# Mutating a nanobody against a fibronectin type-III domain

The surface this nanobody covers is a patch of hydrophobic strand residues, bordered by loops, a short helix and several charged side chains. It belongs to a fibronectin type-III domain-containing protein from Verrucomicrobiota. Nothing here rests on a binding measurement: the structures and outcomes are all computed.

Target: MLDLSISGDQVYVNWGWQGYSAFLDQCELQVDRADSKGFVMLAIDTTPGYTDTQPFPSAPAKWTYQAIYRVADNRVGQWSNAVSIAVGV

Starting nanobody: EVQLVESGGGLVQAGGSLRLSCAASGFTISKGLTTWYRQAPGKEREWVAAIFPDGSTEYADSVKGRFTISRDNSKNTVYLQMNSLKPEDTAVYYCNVVRRLGPGSRNQYWGQGTQVTVSS

This is the structural model for those sequences.
Amino acid sequence: MLDLSISGDQVYVNWGWQGYSAFLDQCELQVDRADSKGFVMLAIDTTPGYTDTQPFPSAPAKWTYQAIYRVADNRVGQWSNAVSIAVGV
Amino acid sequence: EVQLVESGGGLVQAGGSLRLSCAASGFTISKGLTTWYRQAPGKEREWVAAIFPDGSTEYADSVKGRFTISRDNSKNTVYLQMNSLKPEDTAVYYCNVVRRLGPGSRNQYWGQGTQVTVSS
């Protein structure tokens, strides 16, 4: 359910409530920037869409994003399919 | 009437510390999700840290281990303790509170921001 694009020199993460906004509180976004840290917190977001402000690396890399919804301070449901985009080219 | 007022910003040398405050009036701050964002000139706003109503916290990777978000319910205030500051932390820091009012309805409140400048 994540859709990624390059906007300027940054990755834009397009996410939505999928019609369930009445029952959900936040969307937790995570990113793996291919830096051996694995997935790390990008944002706890309450409004669809988020721009990853991390500058692109000088060498080509693949950044991978995933998301999960939250209710009452807890993750609910399943992680989204992880989605990748090429950066640094 | 809901108000959020940030304070505690200023000029500090790299390696220094600052504590930001977000004081709320017109509602109980622990009833909402409080988030610190920051925005440098010409850049998109960046998520920094959040504290949930139950007191749990989350941090952006770039600040984890250096910044601590906390809340004092008796003063209706959320804090951001910023240690080991770097020039790249230079930004206007904004306090944001989101409260769920009911099904499909959320109010979002923003402060006016406080400037943090970190010199090398």

Numbering runs sequentially along each chain, without an antibody scheme. Every mutation is in the nanobody, and each mutant is compared with the parent, the best design so far.

1. What does Q108->E do? In CDR3, Q108 only grazes the target's T46. The mutation is predicted to be harmless. The glutamate finds no lasting partner, while the nanobody's P53 picks up contact with the target's D73. There was probably little to lose here, and the parent stays.

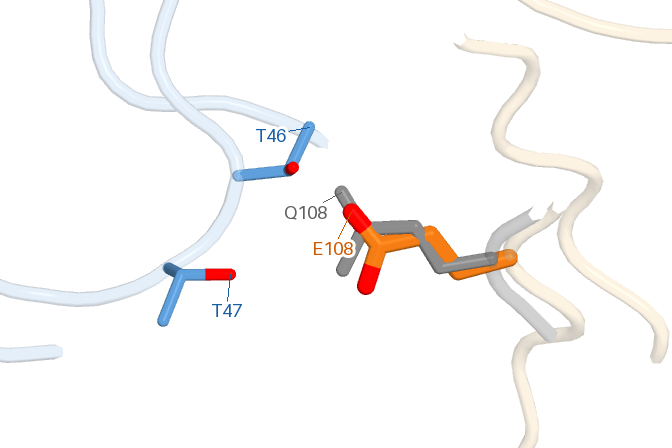
Q108->E beside T46 and T47, with the old side chain gray, the new one orange and the target's residues blue. Only one of the repeated predictions is pictured each time, with dashes for its possible hydrogen bonds; the text counts only contacts that most of the models share.

2. How does R106->M fare? This CDR3 arginine rests against the target's W17 and hydrogen-bonds to the backbone of S21 and L24. The mutant is predicted to bind far more weakly, and cannot be placed reliably on the target. Methionine is long and flexible too, but it lacks the hydrogen-bond donors that likely anchor this loop.

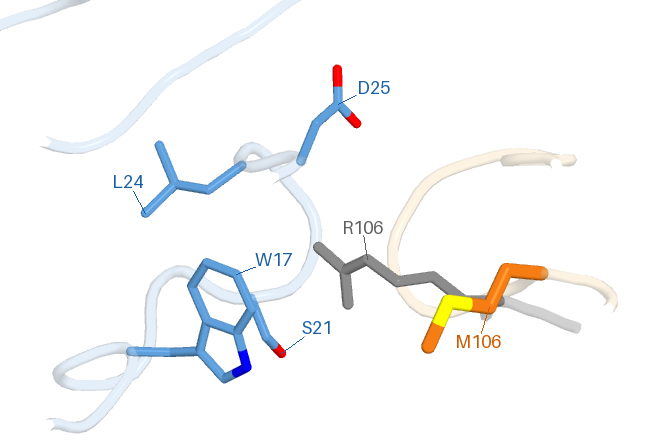
R106->M laid onto the parent's pose, near the target's W17, S21, L24 and D25.

3. What comes of L33->F/Q108->H? L33, in CDR1, leans on the target's Q26, and Q108 brushes T46. The pair is predicted to stabilize the complex and becomes the new parent. F33 keeps Q26 and also reaches I44 and T46, while H108 settles against T46. The rings plausibly cover this surface more fully, though neither mutation can be credited alone.

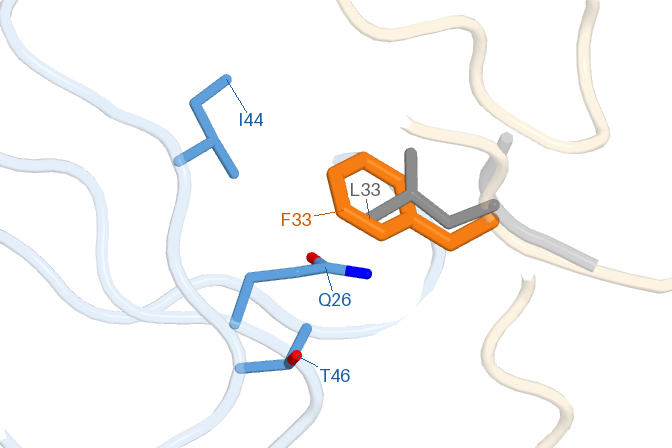
L33->F with the target's Q26, I44 and T46.

4. Does R99->E matter? R99 sits in CDR3 without a steady target contact. Reversing its charge is predicted to make no real difference. E99 does not engage the target either, which probably explains the tolerance, and the parent is unchanged.

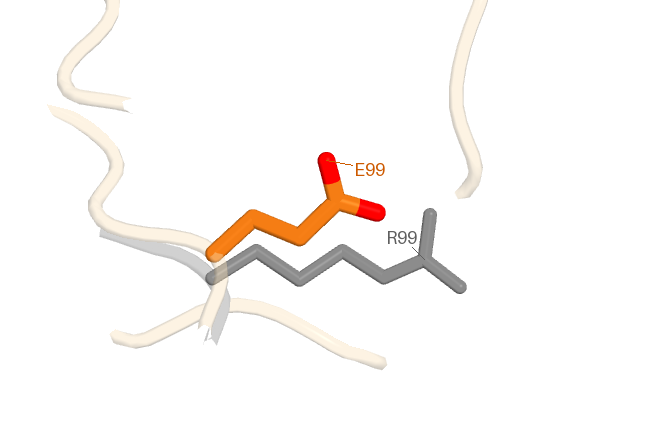
R99->E, with no target residue close enough to draw.

5. What happens with F52->K? The CDR2 phenylalanine lies against the target's I44, R70 and D73. The mutation is predicted to be very harmful, leaving no dependable model of the complex. Lysine could in principle pair with D73, but it gives up a flat nonpolar surface and may bring a positive charge near R70.

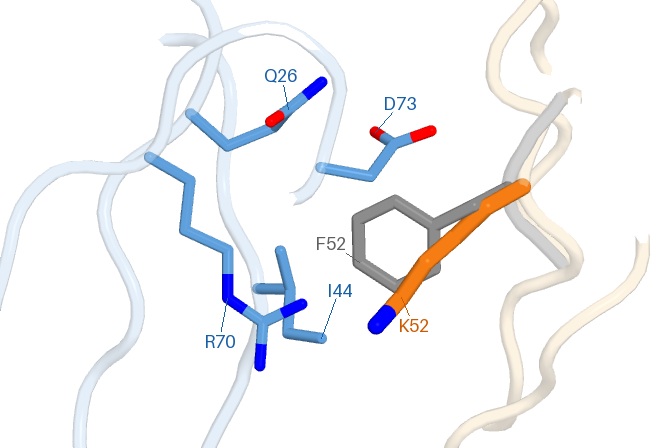
F52->K among the target's Q26, I44, R70 and D73.

6. And F52->Y? This adds a hydroxyl to the same ring that meets I44, R70 and D73. It is predicted to destabilize the complex severely, and the binding pose becomes uncertain. Aromatic character is apparently not enough: the site may lack either room or a partner for the hydroxyl.

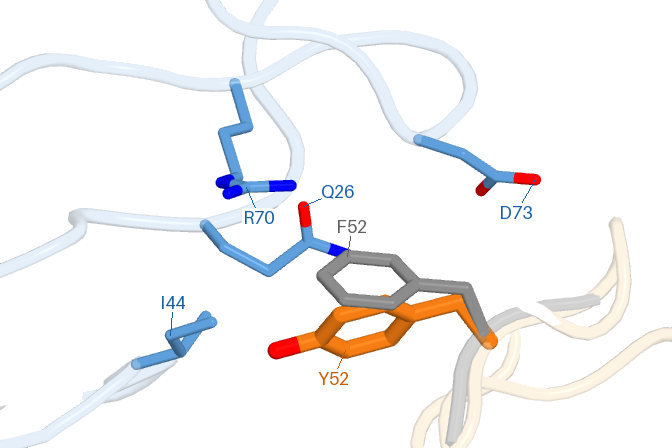
F52->Y laid onto the parent's pose, with the target's Q26, I44, R70 and D73.

7. Where does R100->Y lead? In CDR3, R100 forms a salt bridge with the target's D25, hydrogen-bonds to the backbone of A22 and touches F23. Much weaker binding is predicted, with no trustworthy placement. Tyrosine cannot supply the salt bridge, and its stiff ring is probably a poor stand-in for arginine's flexible reach.

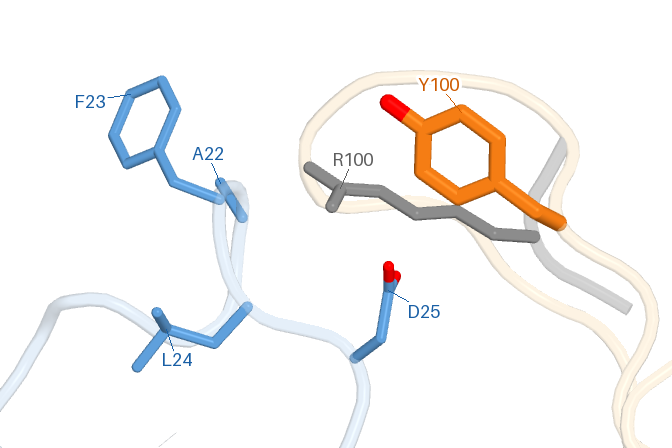
R100->Y laid onto the parent's pose, beside the target's A22, F23, L24 and D25.

8. What is the effect of P53->S/E58->R? Both lie in CDR2, where P53 touches the target's D73, and E58 lies across M41 and I44 while forming a salt bridge with R70. Together they are predicted to be harmless, and the parent stays. S53 only skims D73, and R58 keeps M41 and I44 but puts a like charge near R70. Nonpolar contact may count for more than charge at 58, although the two mutations could be offsetting each other.

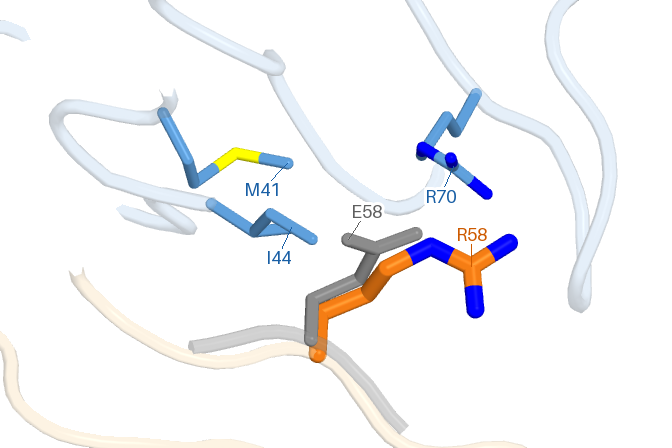
E58->R with the target's M41, I44 and R70.

9. How about F33->G/F52->E? F33 covers the target's Q26, I44 and T46, and F52 meets I44, R70 and D73. This mutant is predicted to bind far more weakly and has no reliable pose. Removing both rings likely strips much of the cover from I44, but their separate costs cannot be read from this pair.

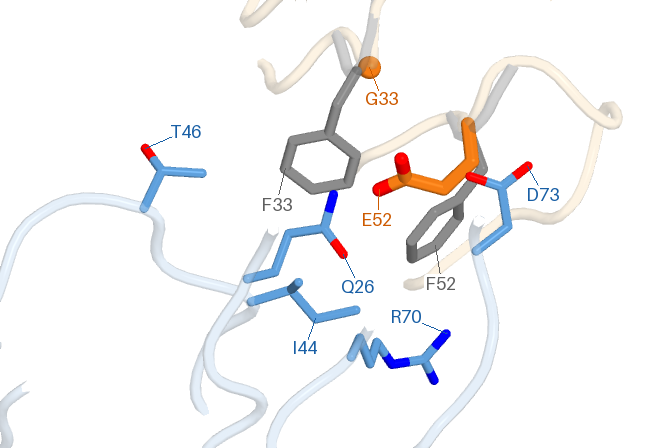
F33->G/F52->E laid onto the parent's pose, with the target's Q26, I44, T46, R70 and D73.

10. What does D54->G bring? In CDR2, D54 touches the target's D73 and hydrogen-bonds to it through its own backbone, with the two negative side chains close together. The mutant is predicted to bind much more tightly and takes over as the parent. G54 keeps the backbone bond, the backbones of G55 and S56 now bond to D73 too, and F52 gains the target's Q26. Removing the repulsion, perhaps helped by glycine's flexibility, seems to let the loop close around the aspartate.

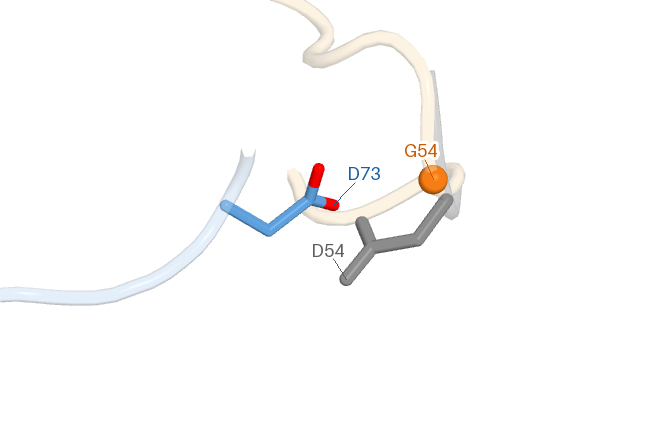
D54->G next to the target's D73.

11. Does G104->R change anything? This CDR3 glycine lightly brushes the target's S21 and A22. The prediction is essentially unchanged, so the parent remains. R104 makes no lasting contact and may simply face the solvent, although the nanobody's R100 gains hydrogen bonds to the backbone of S21 and L24.

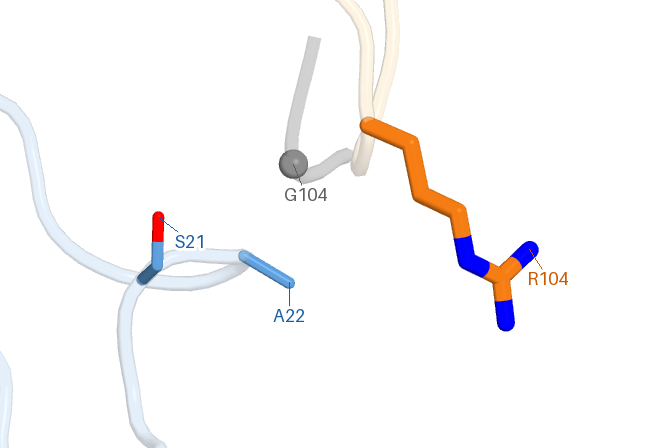
G104->R near the target's S21 and A22.

12. What about Y59->M? Y59, in CDR2, has only a glancing contact with the target's M41. The mutation is predicted to be neutral and is not kept. Methionine touches M41 just as faintly, suggesting that this side chain is peripheral.

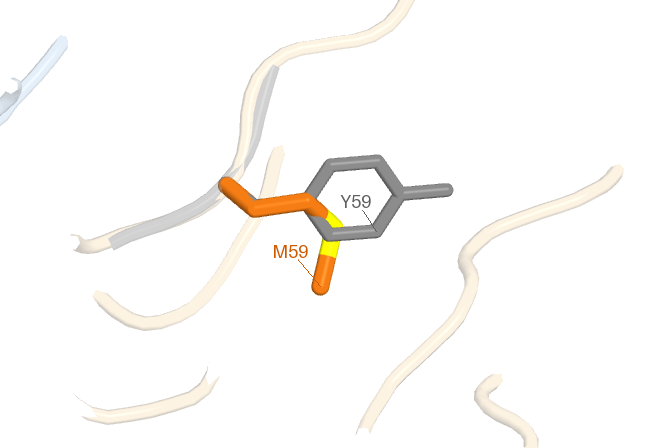
Y59->M, with no target residue near enough to show.

13. How does F52->D play out? In the current parent, F52 contacts the target's Q26, I44, R70 and D73. Aspartate is predicted to be very harmful. It touches only D73, like charge against like, and the nanobody's G54, G55 and S56 lose their backbone bonds to that residue. Lost packing and repulsion probably both contribute.

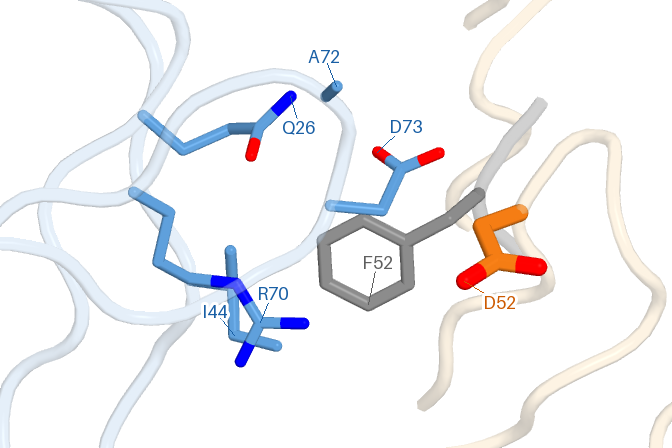
F52->D with the target's Q26, I44, R70, A72 and D73.

14. What follows from G104->I? The glycine, again, just grazes the target's S21 and A22. Binding is predicted to stay about level, and the parent stands. I104 skims A22, while the nanobody's R100 trades its hydrogen bond to the backbone of A22 for bonds to those of S21 and L24. With arginine also tolerated, position 104 appears to have room to spare.

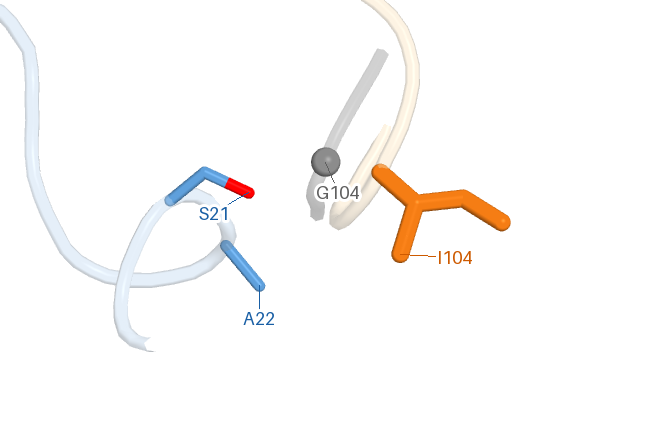
G104->I near the target's S21 and A22.

15. What does F52->V yield? A small, branched, nonpolar side chain replaces the ring that meets the target's Q26, I44, R70 and D73. It is predicted to destabilize the complex greatly. Valine reaches only D73, and the nanobody's G55 and S56 lose their hydrogen bonds to it. Hydrophobicity without the ring's size and shape seems insufficient.

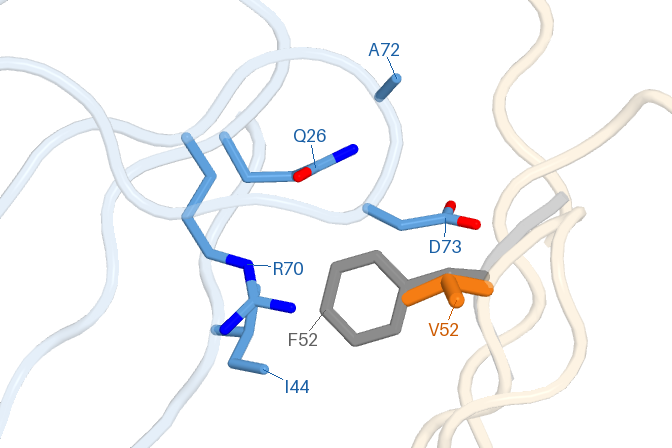
F52->V with the target's Q26, I44, R70, A72 and D73.

16. And what of F52->N? Here a neutral amide takes the place of the ring between Q26, I44, R70 and D73. The mutant is predicted to bind far more weakly. N52 keeps only D73, and the losses spread: the G55 bond to the target's D73, the E58 salt bridge with R70 and the H108 contact with T46 all go. The phenyl ring may help seat the whole nanobody.

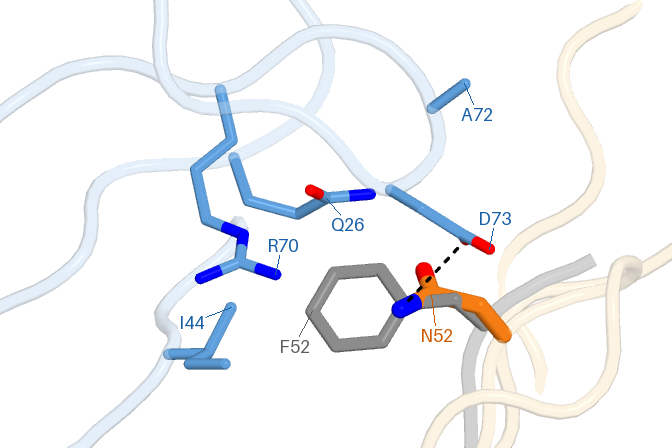
F52->N with the target's Q26, I44, R70, A72 and D73.

17. What happens with G32->K? G32, in CDR1, has no steady contact with the target. The mutation is predicted to be helpful and is carried forward. K32 has no steady contact either, but the nanobody's P53 now meets the target's A72, and R100 bonds to the backbone of S21 and L24. The neutral mutants at 104 gained those R100 bonds too, so the contacts do not clearly explain the improvement.

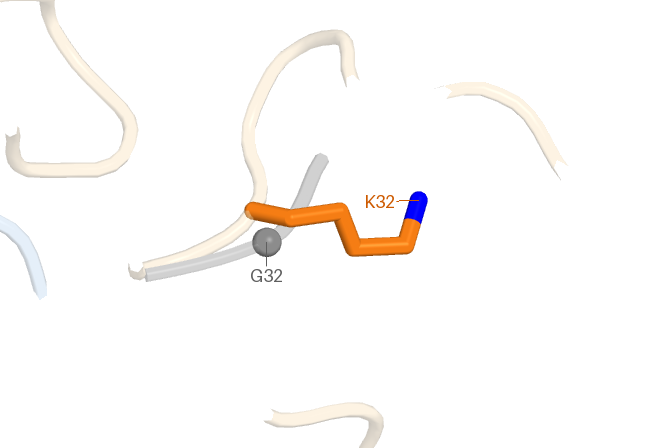
G32->K, with no target residue within drawing range.

The best design overall is G32->K/L33->F/D54->G/Q108->H. It is predicted to bind much more tightly than the starting nanobody, with a confidently modelled interface.

Final nanobody: EVQLVESGGGLVQAGGSLRLSCAASGFTISKKFTTWYRQAPGKEREWVAAIFPGGSTEYADSVKGRFTISRDNSKNTVYLQMNSLKPEDTAVYYCNVVRRLGPGSRNHYWGQGTQVTVSS

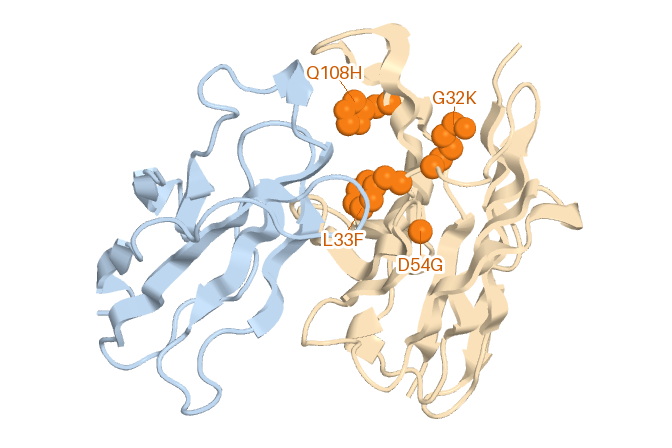
The final complex, with the target pale blue, the nanobody pale orange and the side chains that differ from the start as orange spheres.

So what does this target want? Around its Q26, I44 and T46, the predictions favor broad nonpolar cover. That means phenylalanine at nanobody position 52, where every replacement tried, even tyrosine, is predicted to be very harmful. F33 and H108 are favored as a pair. At the target's D73, the predictions favor glycine at 54 and a CDR2 backbone free to donate hydrogen bonds. Along the target's S21 to D25, they favor arginines at 100 and 106, which bond to the backbone, with R100 also pairing with D25 and R106 resting on W17.

Lysine is preferred to glycine at 32 for unclear reasons, while 59, 99 and 104 tolerate the changes tried. The framework also contributes, through W47 on the target's M41, A43, I44 and Y50, D61 paired with K37, and E44 against T51, but these positions go untested. Above all, the predictions argue against placing an acidic side chain beside D73, altering the ring at 52, or trading R100 or R106 for an uncharged residue.